# Minibinder design against a Desulfonatronum phosphoesterase

This site on a Desulfonatronum phosphoesterase poses a mixed chemical problem. A strand edge offers backbone hydrogen bonds, nonpolar side chains lie beside it, and a nearby short helix is flanked by aspartates. A binder has to cover the nonpolar surface while finding partners for the polar groups it takes out of water.

Target sequence: MNQLVGVISDTHGLLRSSAMNILKTCDLILHAGDICGQEIIDELQALQQTVFVRGNMDRFPSGGAIHSTASLEIAGVHFFMLHDVSQLDLDPKAAGIDVVIYGHSHSPDISYRDDVLFLNPGSIGPKRFSLPISMAVIRVENQVLHPELITLDD

Starting binder, 81 residues: QESLVKVSIDPNGRLVRFEFKFNSFGLFSPSTGALYIDTQVKREISRAYHRLNPEGQRELRRLFKEAVREELRELRRRARQ

Structure prediction before any mutation:
């Protein structure tokens, strides 16, 4: 079972065409929050199946379709997503989680803790100081994870 | 709300019983193979894990992943009908 998962975050009302060009090749999209606009949600959902979480700048109604966390299994791999990793309220390894996706800092990162992949794709939104414009893809091949950070030039 | 996972643990920290109640699973996507899992399930698994000895911890993780796999098999079976 092979899947290509697009991972973005912190769009802050901007959806770059360079990011969209990559995302259209993915099987599923994960958005780690700070979406900041229904138009972004609508465009991404029209492109591919997309899972969202609420970020600290999001003003969607409470009890709506966008929750603070998302938990899903993709091709035998257990993903858990939340915007601010400092708010993580469970032990991912204990919970059977293989991947924690987060955002908030706009700082792309790939790291491992207790054999759990922690991935921040960075932000594809407006440029901030010295931080890159970035996203990630995760290729799931026979339950093996191949994460990659992608810096966008635009 | 009812507990979504029931775990029985003996005085030595060994796993005696594991029951996974299906509740609020989101949309199964045949095209991506994605299954949405209620976050509360993950929280309950994490809490139960910490009550177990190392052998029980390994068994809980195995049983949980098998339970999810079994649910996927059932959903695929229904989709073929």
């Amino acid at each position: 079972m092979n899947q290509l998962v697009g991972v973005i975050s912190d769009t802050h009302g901007l959806l770059r065409s360079s990011a969209m060009n990559i995302l259209k090749t993915c099987d599923l999209i994960l958005h780690a929050g700070d979406i900041c606009g229904q138009e972004i949600i609508d465009e991404l959902q029209a492109l591919q199946q997309t899972v969202f979480v609420r970020g600290n700048m999001d003003r969607f109604p409470s009890g709506g379709a966008i929750h603070s966390t998302a938990s899903l299994e993709i091709a035998g791999v257990h993903f858990f997503m939340l915007h601010d990793v400092s708010q993580l309220d469970l032990d991912p390894k204990a919970a059977g989680i293989d991947v924690v996706i987060y955002g908030h800092s706009h700082s792309p990162d790939i790291s491992y803790r207790d054999d759990v992949l922690f991935l921040n794709p960075g932000s594809i939104g407006p440029k901030r100081f010295s931080l890159p414009i970035s996203m990630a893809v995760i290729r799931v091949e026979n339950q093996v994870l191949h994460p990659e950070l992608i810096t966008l030039d635009d | 709300q009812e507990s979504l996972v029931k775990v029985s643990i003996d005085p030595n920290g060994r796993l005696v019983r594991f029951e996974f109640k299906f509740n609020s699973f989101g949309l199964f996507s045949p095209s991506t193979g994605a299954l949405y899992i209620d976050t509360q399930v993950k929280r309950e698994i994490s809490r139960a894990y910490h009550r177990l000895n190392p052998e029980g911890q390994r068994e809980l993780r195995r049983l949980f992943k098998e339970a999810v796999r079994e649910e996927l098999r059932e959903l695929r079976r229904r989709a073929r009908q």

At the start, binder strand 4 pairs with target Ser71 and Glu73, helix 1 runs from target Thr69 to Ala94 and Ala95, and helix 2 reaches target His78 and Asp98. The structures and binding effects here are a prediction model's plausible guesses, and none is measured.

## The helices and the acidic loops

Trial 1 combines p.Arg43His and p.Lys65His. Binder Arg43 forms a salt bridge with target Asp89, and binder Lys65 with target Asp98. When binding is modelled, the pair neither helps nor hurts, so the starting design stays. His43 rests against target Asp89 and Leu90, while His65 meets target His78 and hydrogen bonds to the Gly96 backbone. Binder Arg61 takes over the bridge to Asp98, which may offset the lost charge pairs.

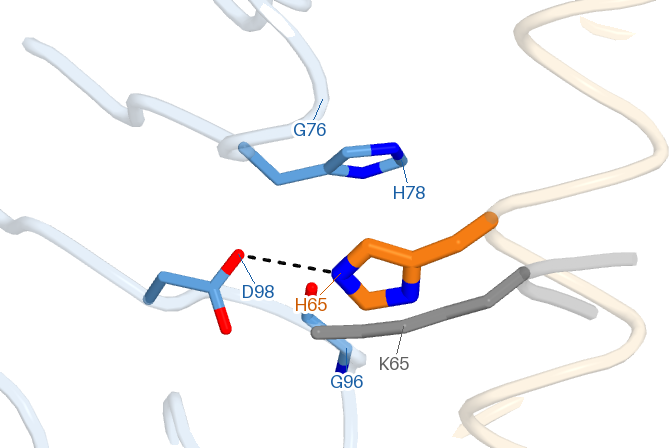
Mutation p.Lys65His, with the old side chain gray, the new one orange, and target Gly76, His78, Gly96 and Asp98 blue. Here and below, any dashes link polar atoms that lie close in one sampled model; only those that persist from model to model count as bonds in the text.

Trial 2 makes p.Lys42Phe and p.Ile45Leu in helix 1. Binder Lys42 hydrogen bonds to target His78 and the Ala95 backbone and lies along Ala95 and Ile97; binder Ile45 also touches Ala95. The variant behaves as a severely compromised binder in the prediction and is dropped. It has no reliable placement on the target. A rigid ring may be unable to replace lysine's hydrogen bonds, but this trial does not separate the mutations.

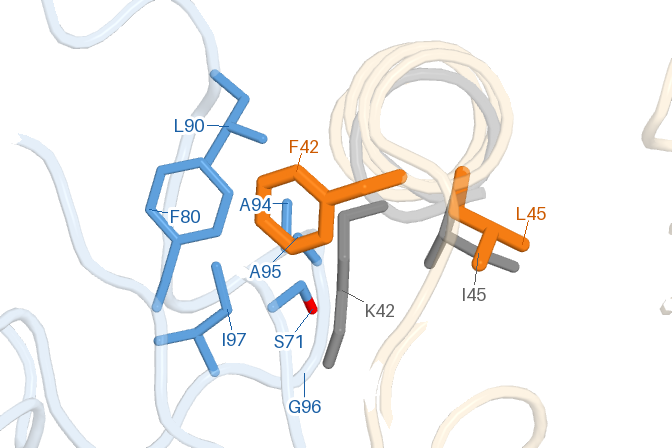
Mutations p.Lys42Phe and p.Ile45Leu laid onto the earlier design's pose, near target Phe80, Ala94, Ala95 and Ile97.

## Strand 3 and the loop that follows

Trial 3 makes p.Gly33Asn, at a binder loop glycine that only grazes target Glu73 and Ala75. The change is predicted to help binding and is carried forward. Asn33 lies against target Met1. Binder Tyr36 also gains contact with target Leu72, and binder Thr39 with target Thr69 and Ala70, suggesting that the altered loop seats the adjoining segment more closely.

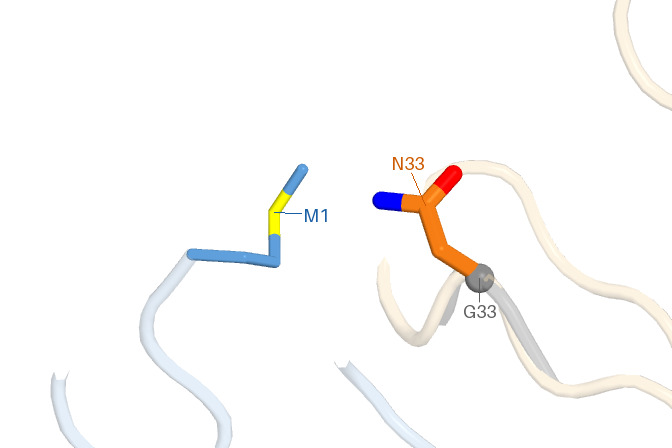
Mutation p.Gly33Asn beside target Met1.

Trial 4 makes p.Leu27Phe in binder strand 3, where the leucine has no consistent target contact. The prediction marks it as affinity-reducing, and leucine stays. Phe27 has no lasting contact either, yet binder Thr39 loses its packing against target Thr69, Ala70 and Ser71. The larger ring may act indirectly, by shifting the binder's own structure.

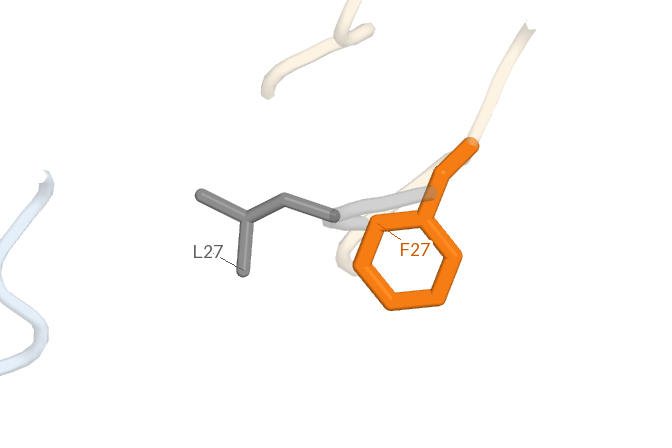
Mutation p.Leu27Phe, with the old binder laid onto the new pose and no target residue near enough to draw.

## The start of helix 1

Trial 5 makes p.Thr39Pro. Binder Thr39 hydrogen bonds to target Thr69 and sits against Thr69, Ala70, Ser71 and Phe80. The mutation is expected to make the binder superior to the best design so far, and it is kept. Pro39 covers the same patch without the hydrogen bond. Binder Lys42 now also reaches target Phe80 and the Gly96 backbone, and binder Arg43 bonds to target Thr69. Proline often suits the first turn of a helix, and its rigidity may help position these neighbors.

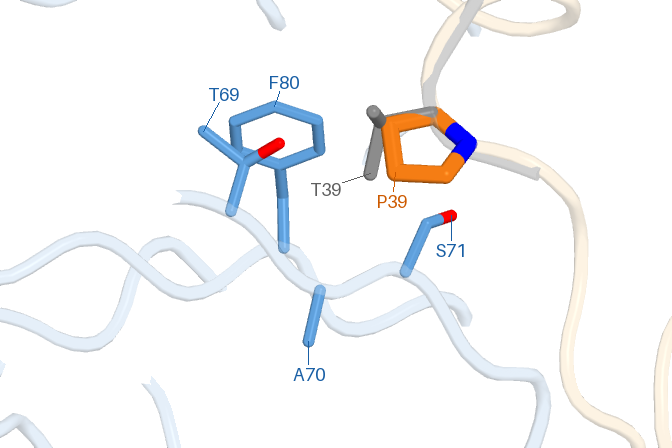
Mutation p.Thr39Pro against target Thr69, Ala70, Ser71 and Phe80.

Trial 6 makes p.Pro39Arg, replacing the ring that rests on that same patch. Binding is computed for the mutation, which hurts it greatly, so Pro39 stays. The model finds no dependable bound arrangement. A spot that accepts compact threonine and proline probably has little room for a long, charged chain.

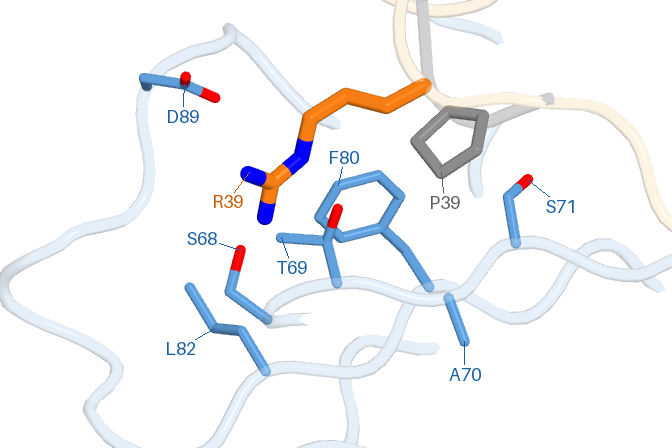
Mutation p.Pro39Arg laid onto the earlier design's pose, near target Thr69, Ser71, Phe80, Leu82 and Asp89.

## Strand 4 and helix 2

Trial 7 combines p.Val16Thr, p.Phe22Arg, p.Ala34Val and p.Lys65Arg. Binder Ala34 only brushes target Leu28, Leu72, Glu73 and Ile74, and the other three residues have no stable target contact in this design. The variant behaves as an improved binder in the model, and all four mutations are kept. Val34 fits against target Leu28 and Ile74, while Arg65 bonds to the target's Gly96 backbone and pairs with Asp98. Binder Thr16 and Arg22 remain unengaged, and hydrogen bonds to target Gln49 and Thr69 are lost. Fuller nonpolar packing and the salt bridge are both plausible causes, though neither is isolated.

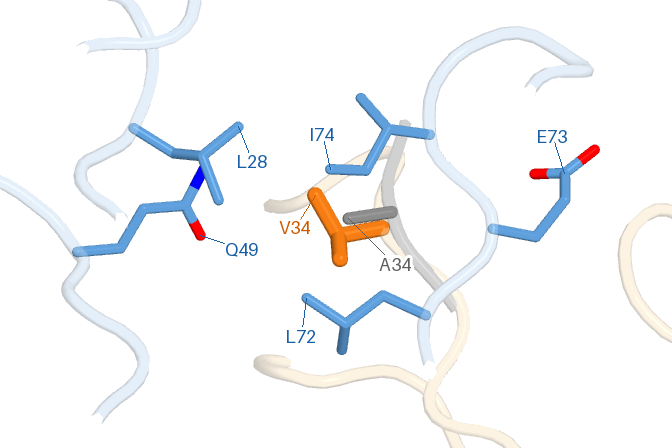
Mutation p.Ala34Val among target Leu28, Gln49, Leu72, Glu73 and Ile74.

Trial 8 makes p.Arg65Ser, shortening the binder side chain that reaches target Gly96 and Asp98. The change is neutral for predicted binding, and Arg65 stays. Ser65 makes neither interaction, while binder Ser29 and Thr32 gain hydrogen bonds to target Gln49 and Gln3, respectively. The bridge appears dispensable, perhaps because water competes for these charges or because the new bonds compensate.

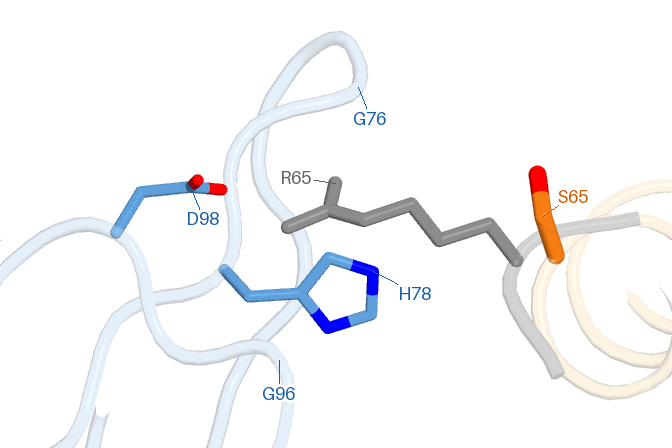
Mutation p.Arg65Ser near target Gly76, His78, Gly96 and Asp98.

Trial 9 combines the reversions p.Thr16Val, p.Val34Ala, p.Pro39Thr and p.Arg65Lys. Binder Thr16 has no regular target partner; Val34 touches target Leu28 and Ile74, Pro39 the patch around target Phe80, and Arg65 target Gly96 and Asp98. The set is predicted to be affinity-reducing and is discarded. Ala34 scarcely reaches the target and Lys65 loses arginine's bonds, although Thr39 regains its bond to target Thr69. Given trials 5 and 8, the loss likely comes from position 39, and possibly 34.

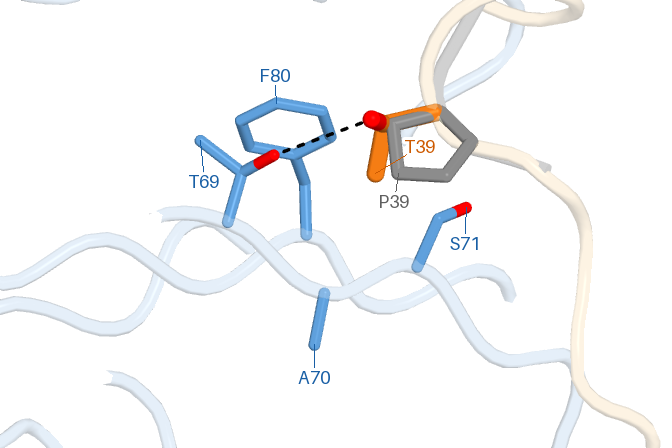
Mutation p.Pro39Thr against target Thr69, Ala70, Ser71 and Phe80.

## Strand 4 and the face of helix 1

Trial 10 combines p.Val34Phe, p.Tyr36Ile, p.Lys42Leu and p.Leu72Ala. Binder Val34 contacts target Leu28 and Ile74, Tyr36 lies on target Leu72, and the binder's own Leu72 skims target Glu73. Binder Lys42 bonds to target His78 and the Ala95 and Gly96 backbone, while lying against Phe80, Ala95 and Ile97. These mutations are expected to make the binder inferior to the best design so far, and are not adopted. Phe34 adds contact with target Gln49, while Ile36 and Ala72 make only faint contact. Leu42 still meets target Phe80 and Ile97 but loses the hydrogen bonds, and binder Pro39 loses some packing. Leaving those polar target groups without a partner is one possible cause.

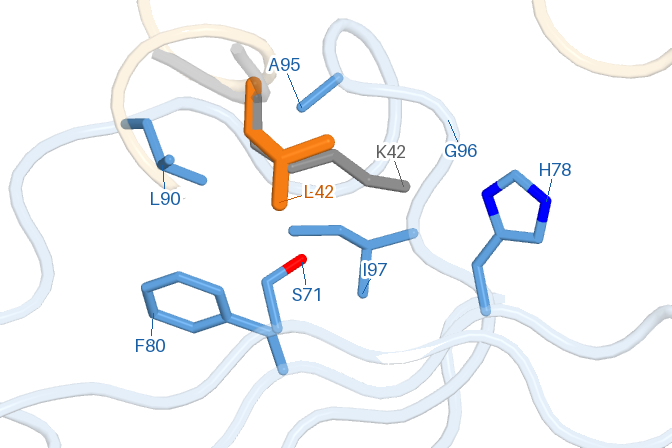
Mutation p.Lys42Leu among target His78, Phe80, Ala95, Gly96 and Ile97.

Trial 11 pairs p.Val34Phe with p.Leu35Ile. Binder Val34 sits on target Leu28 and Ile74, and binder Leu35 shares a backbone hydrogen bond with target Glu73. Modelled binding is neither helped nor hurt, so neither mutation is kept. Phe34 spreads onto target Gln49, Val51 and Leu72 as well, and Ile35 preserves the backbone bond. Valine may already supply most of the useful packing here.

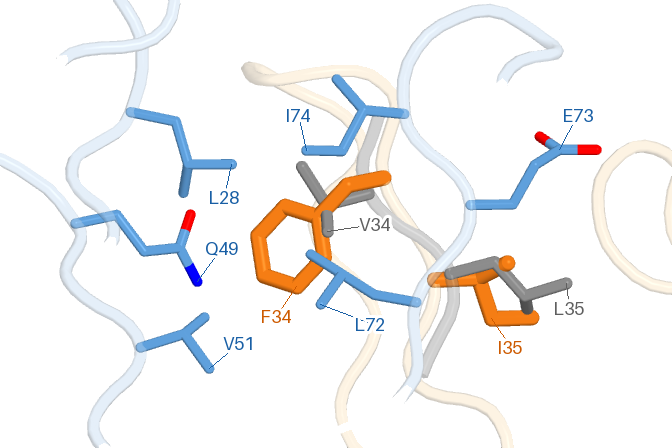
Mutations p.Val34Phe and p.Leu35Ile beside target Leu28, Gln49, Val51, Leu72, Glu73 and Ile74.

Trial 12 makes p.Ile45Leu alone, where binder Ile45 rests on target Ala95. In the prediction, the variant behaves as a binder equivalent to the best design so far, and Ile45 stays. Leu45 only grazes target Ala94 and Ala95, so close packing here seems optional. This points to Phe42 as the likelier problem in trial 2, although the surrounding design differs.

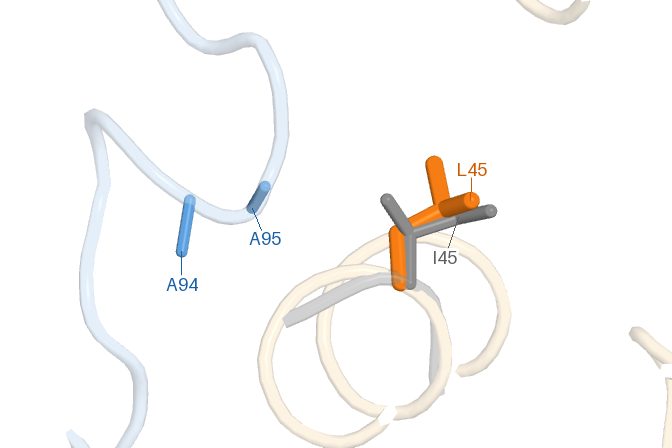
Mutation p.Ile45Leu beside target Ala94 and Ala95.

Trial 13 combines p.Leu35Glu, p.Arg43Tyr, p.Ile45Ser and p.Tyr49Lys. The original binder residues respectively pair with the target's Glu73 backbone, bridge to its Asp89, and cover its Ala95 and Ala94. The change is predicted to hurt binding severely and is rejected. No trustworthy pose emerges, so the new contacts are unknown. Placing an acid near target Glu73, losing the salt bridge and stripping nonpolar cover from the alanines could all contribute.

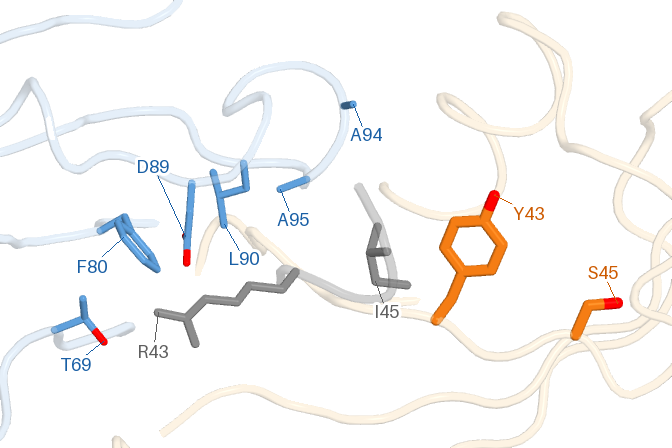
Mutations p.Arg43Tyr and p.Ile45Ser laid onto the earlier design's pose, near target Thr69, Asp89, Ala94 and Ala95.

Trial 14 makes p.Lys42His, at the binder lysine that crosses target Phe80 and Ile97 and bonds to His78, Ala95 and Gly96. Its computed effect is affinity-reducing, and Lys42 stays. His42 keeps the Ala95 backbone bond and adds one to target Ser71, but loses His78, Gly96 and Phe80. Binder Pro39 also loses some packing. Together with the phenylalanine and leucine variants, this suggests that the site favors a long, flexible chain ending in a charged hydrogen bond donor.

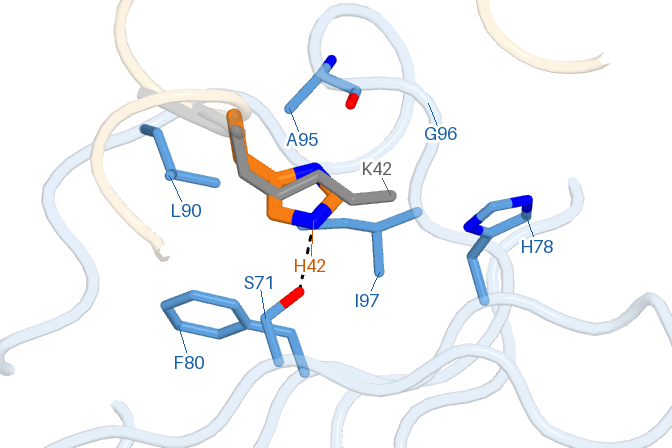
Mutation p.Lys42His among target Ser71, His78, Phe80, Ala95, Gly96 and Ile97.

## Around target Val51 and Leu72

Trial 15 pairs p.Tyr36Ile with p.Leu72Ala. Binder Tyr36 lies on target Leu72, and binder Leu72 just brushes target Glu73. The pair is expected to make the binder superior to the best design so far, and both mutations are kept. Ile36 only skims target Val51, Ser71 and Leu72, and Ala72 has no persistent contact, so their own contacts do not explain the gain. Binder Asn33 now bonds to target Gln3 and touches Ile74, which may reflect a better seated loop. Both mutations also occur in trial 10, strengthening the suspicion against Leu42 there.

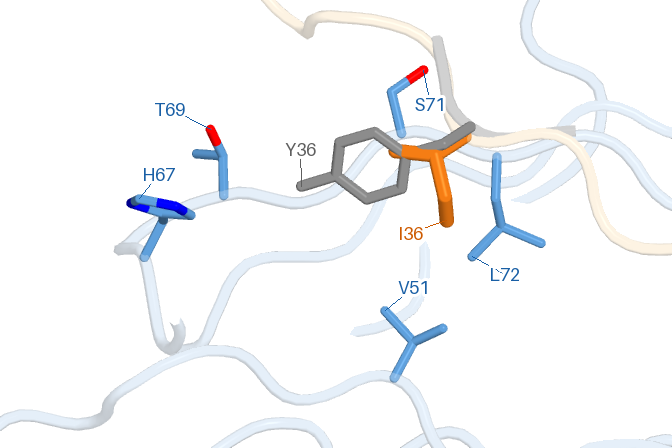
Mutation p.Tyr36Ile near target Val51, His67, Thr69, Ser71 and Leu72.

Trial 16 makes p.Phe28Tyr, where the binder's loop phenylalanine covers target Gln49, Thr50 and Val51. Binding is modelled for the mutation, which neither helps nor hurts, and Phe28 stays. Tyr28 keeps that packing and adds a hydrogen bond to the target's Thr50 backbone. The bond may only repay the cost of removing the hydroxyl from water.

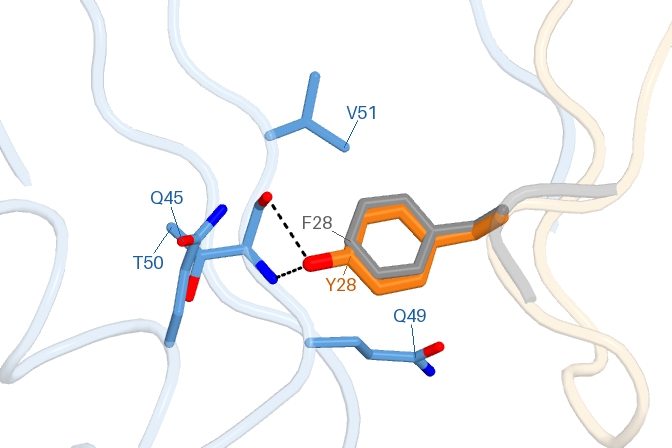
Mutation p.Phe28Tyr beside target Gln45, Gln49, Thr50 and Val51.

## The whole interface

The best design overall comes from trial 15 and is predicted to bind far better than the start. It carries p.Val16Thr, p.Phe22Arg, p.Gly33Asn, p.Ala34Val, p.Tyr36Ile, p.Thr39Pro, p.Lys65Arg and p.Leu72Ala.

Final sequence: QESLVKVSIDPNGRLTRFEFKRNSFGLFSPSTNVLIIDPQVKREISRAYHRLNPEGQRELRRLFREAVREEARELRRRARQ

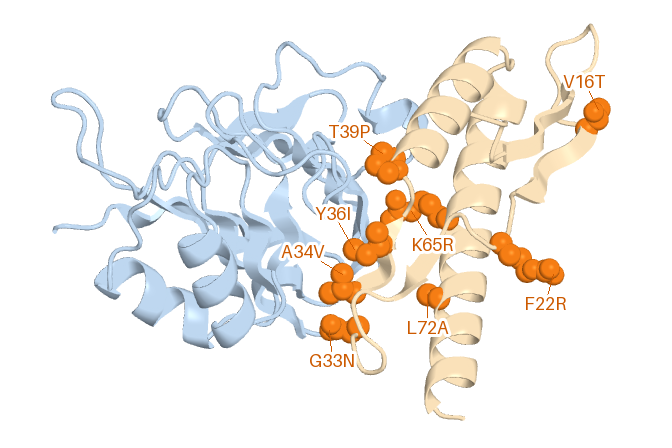
The final complex, with the target pale blue, the binder pale orange, and side chains that differ from the start as orange spheres.

The predictions favor a binder that pairs its backbone at positions 35 and 37 with target Glu73 and Ser71, then places a compact proline at 39 against target Phe80. They favor lysine at 42, reaching target His78 and the Ala95 and Gly96 backbone, and asparagine over glycine at 33. A nonpolar residue at least as large as valine seems to suit position 34, over target Leu28 and Ile74. Binder Ile36 and Ala72 are favored as a pair, while either phenylalanine or tyrosine serves at 28 and the salt bridge from 65 is optional.

The predictions disfavor arginine at binder position 39, phenylalanine at 27, and every variant tried that replaces Lys42. They also argue against changing Arg43 while putting polar or charged residues at 35, 45 and 49, a combination that removes the side chains covering target Ala94 and Ala95 from positions 49 and 45.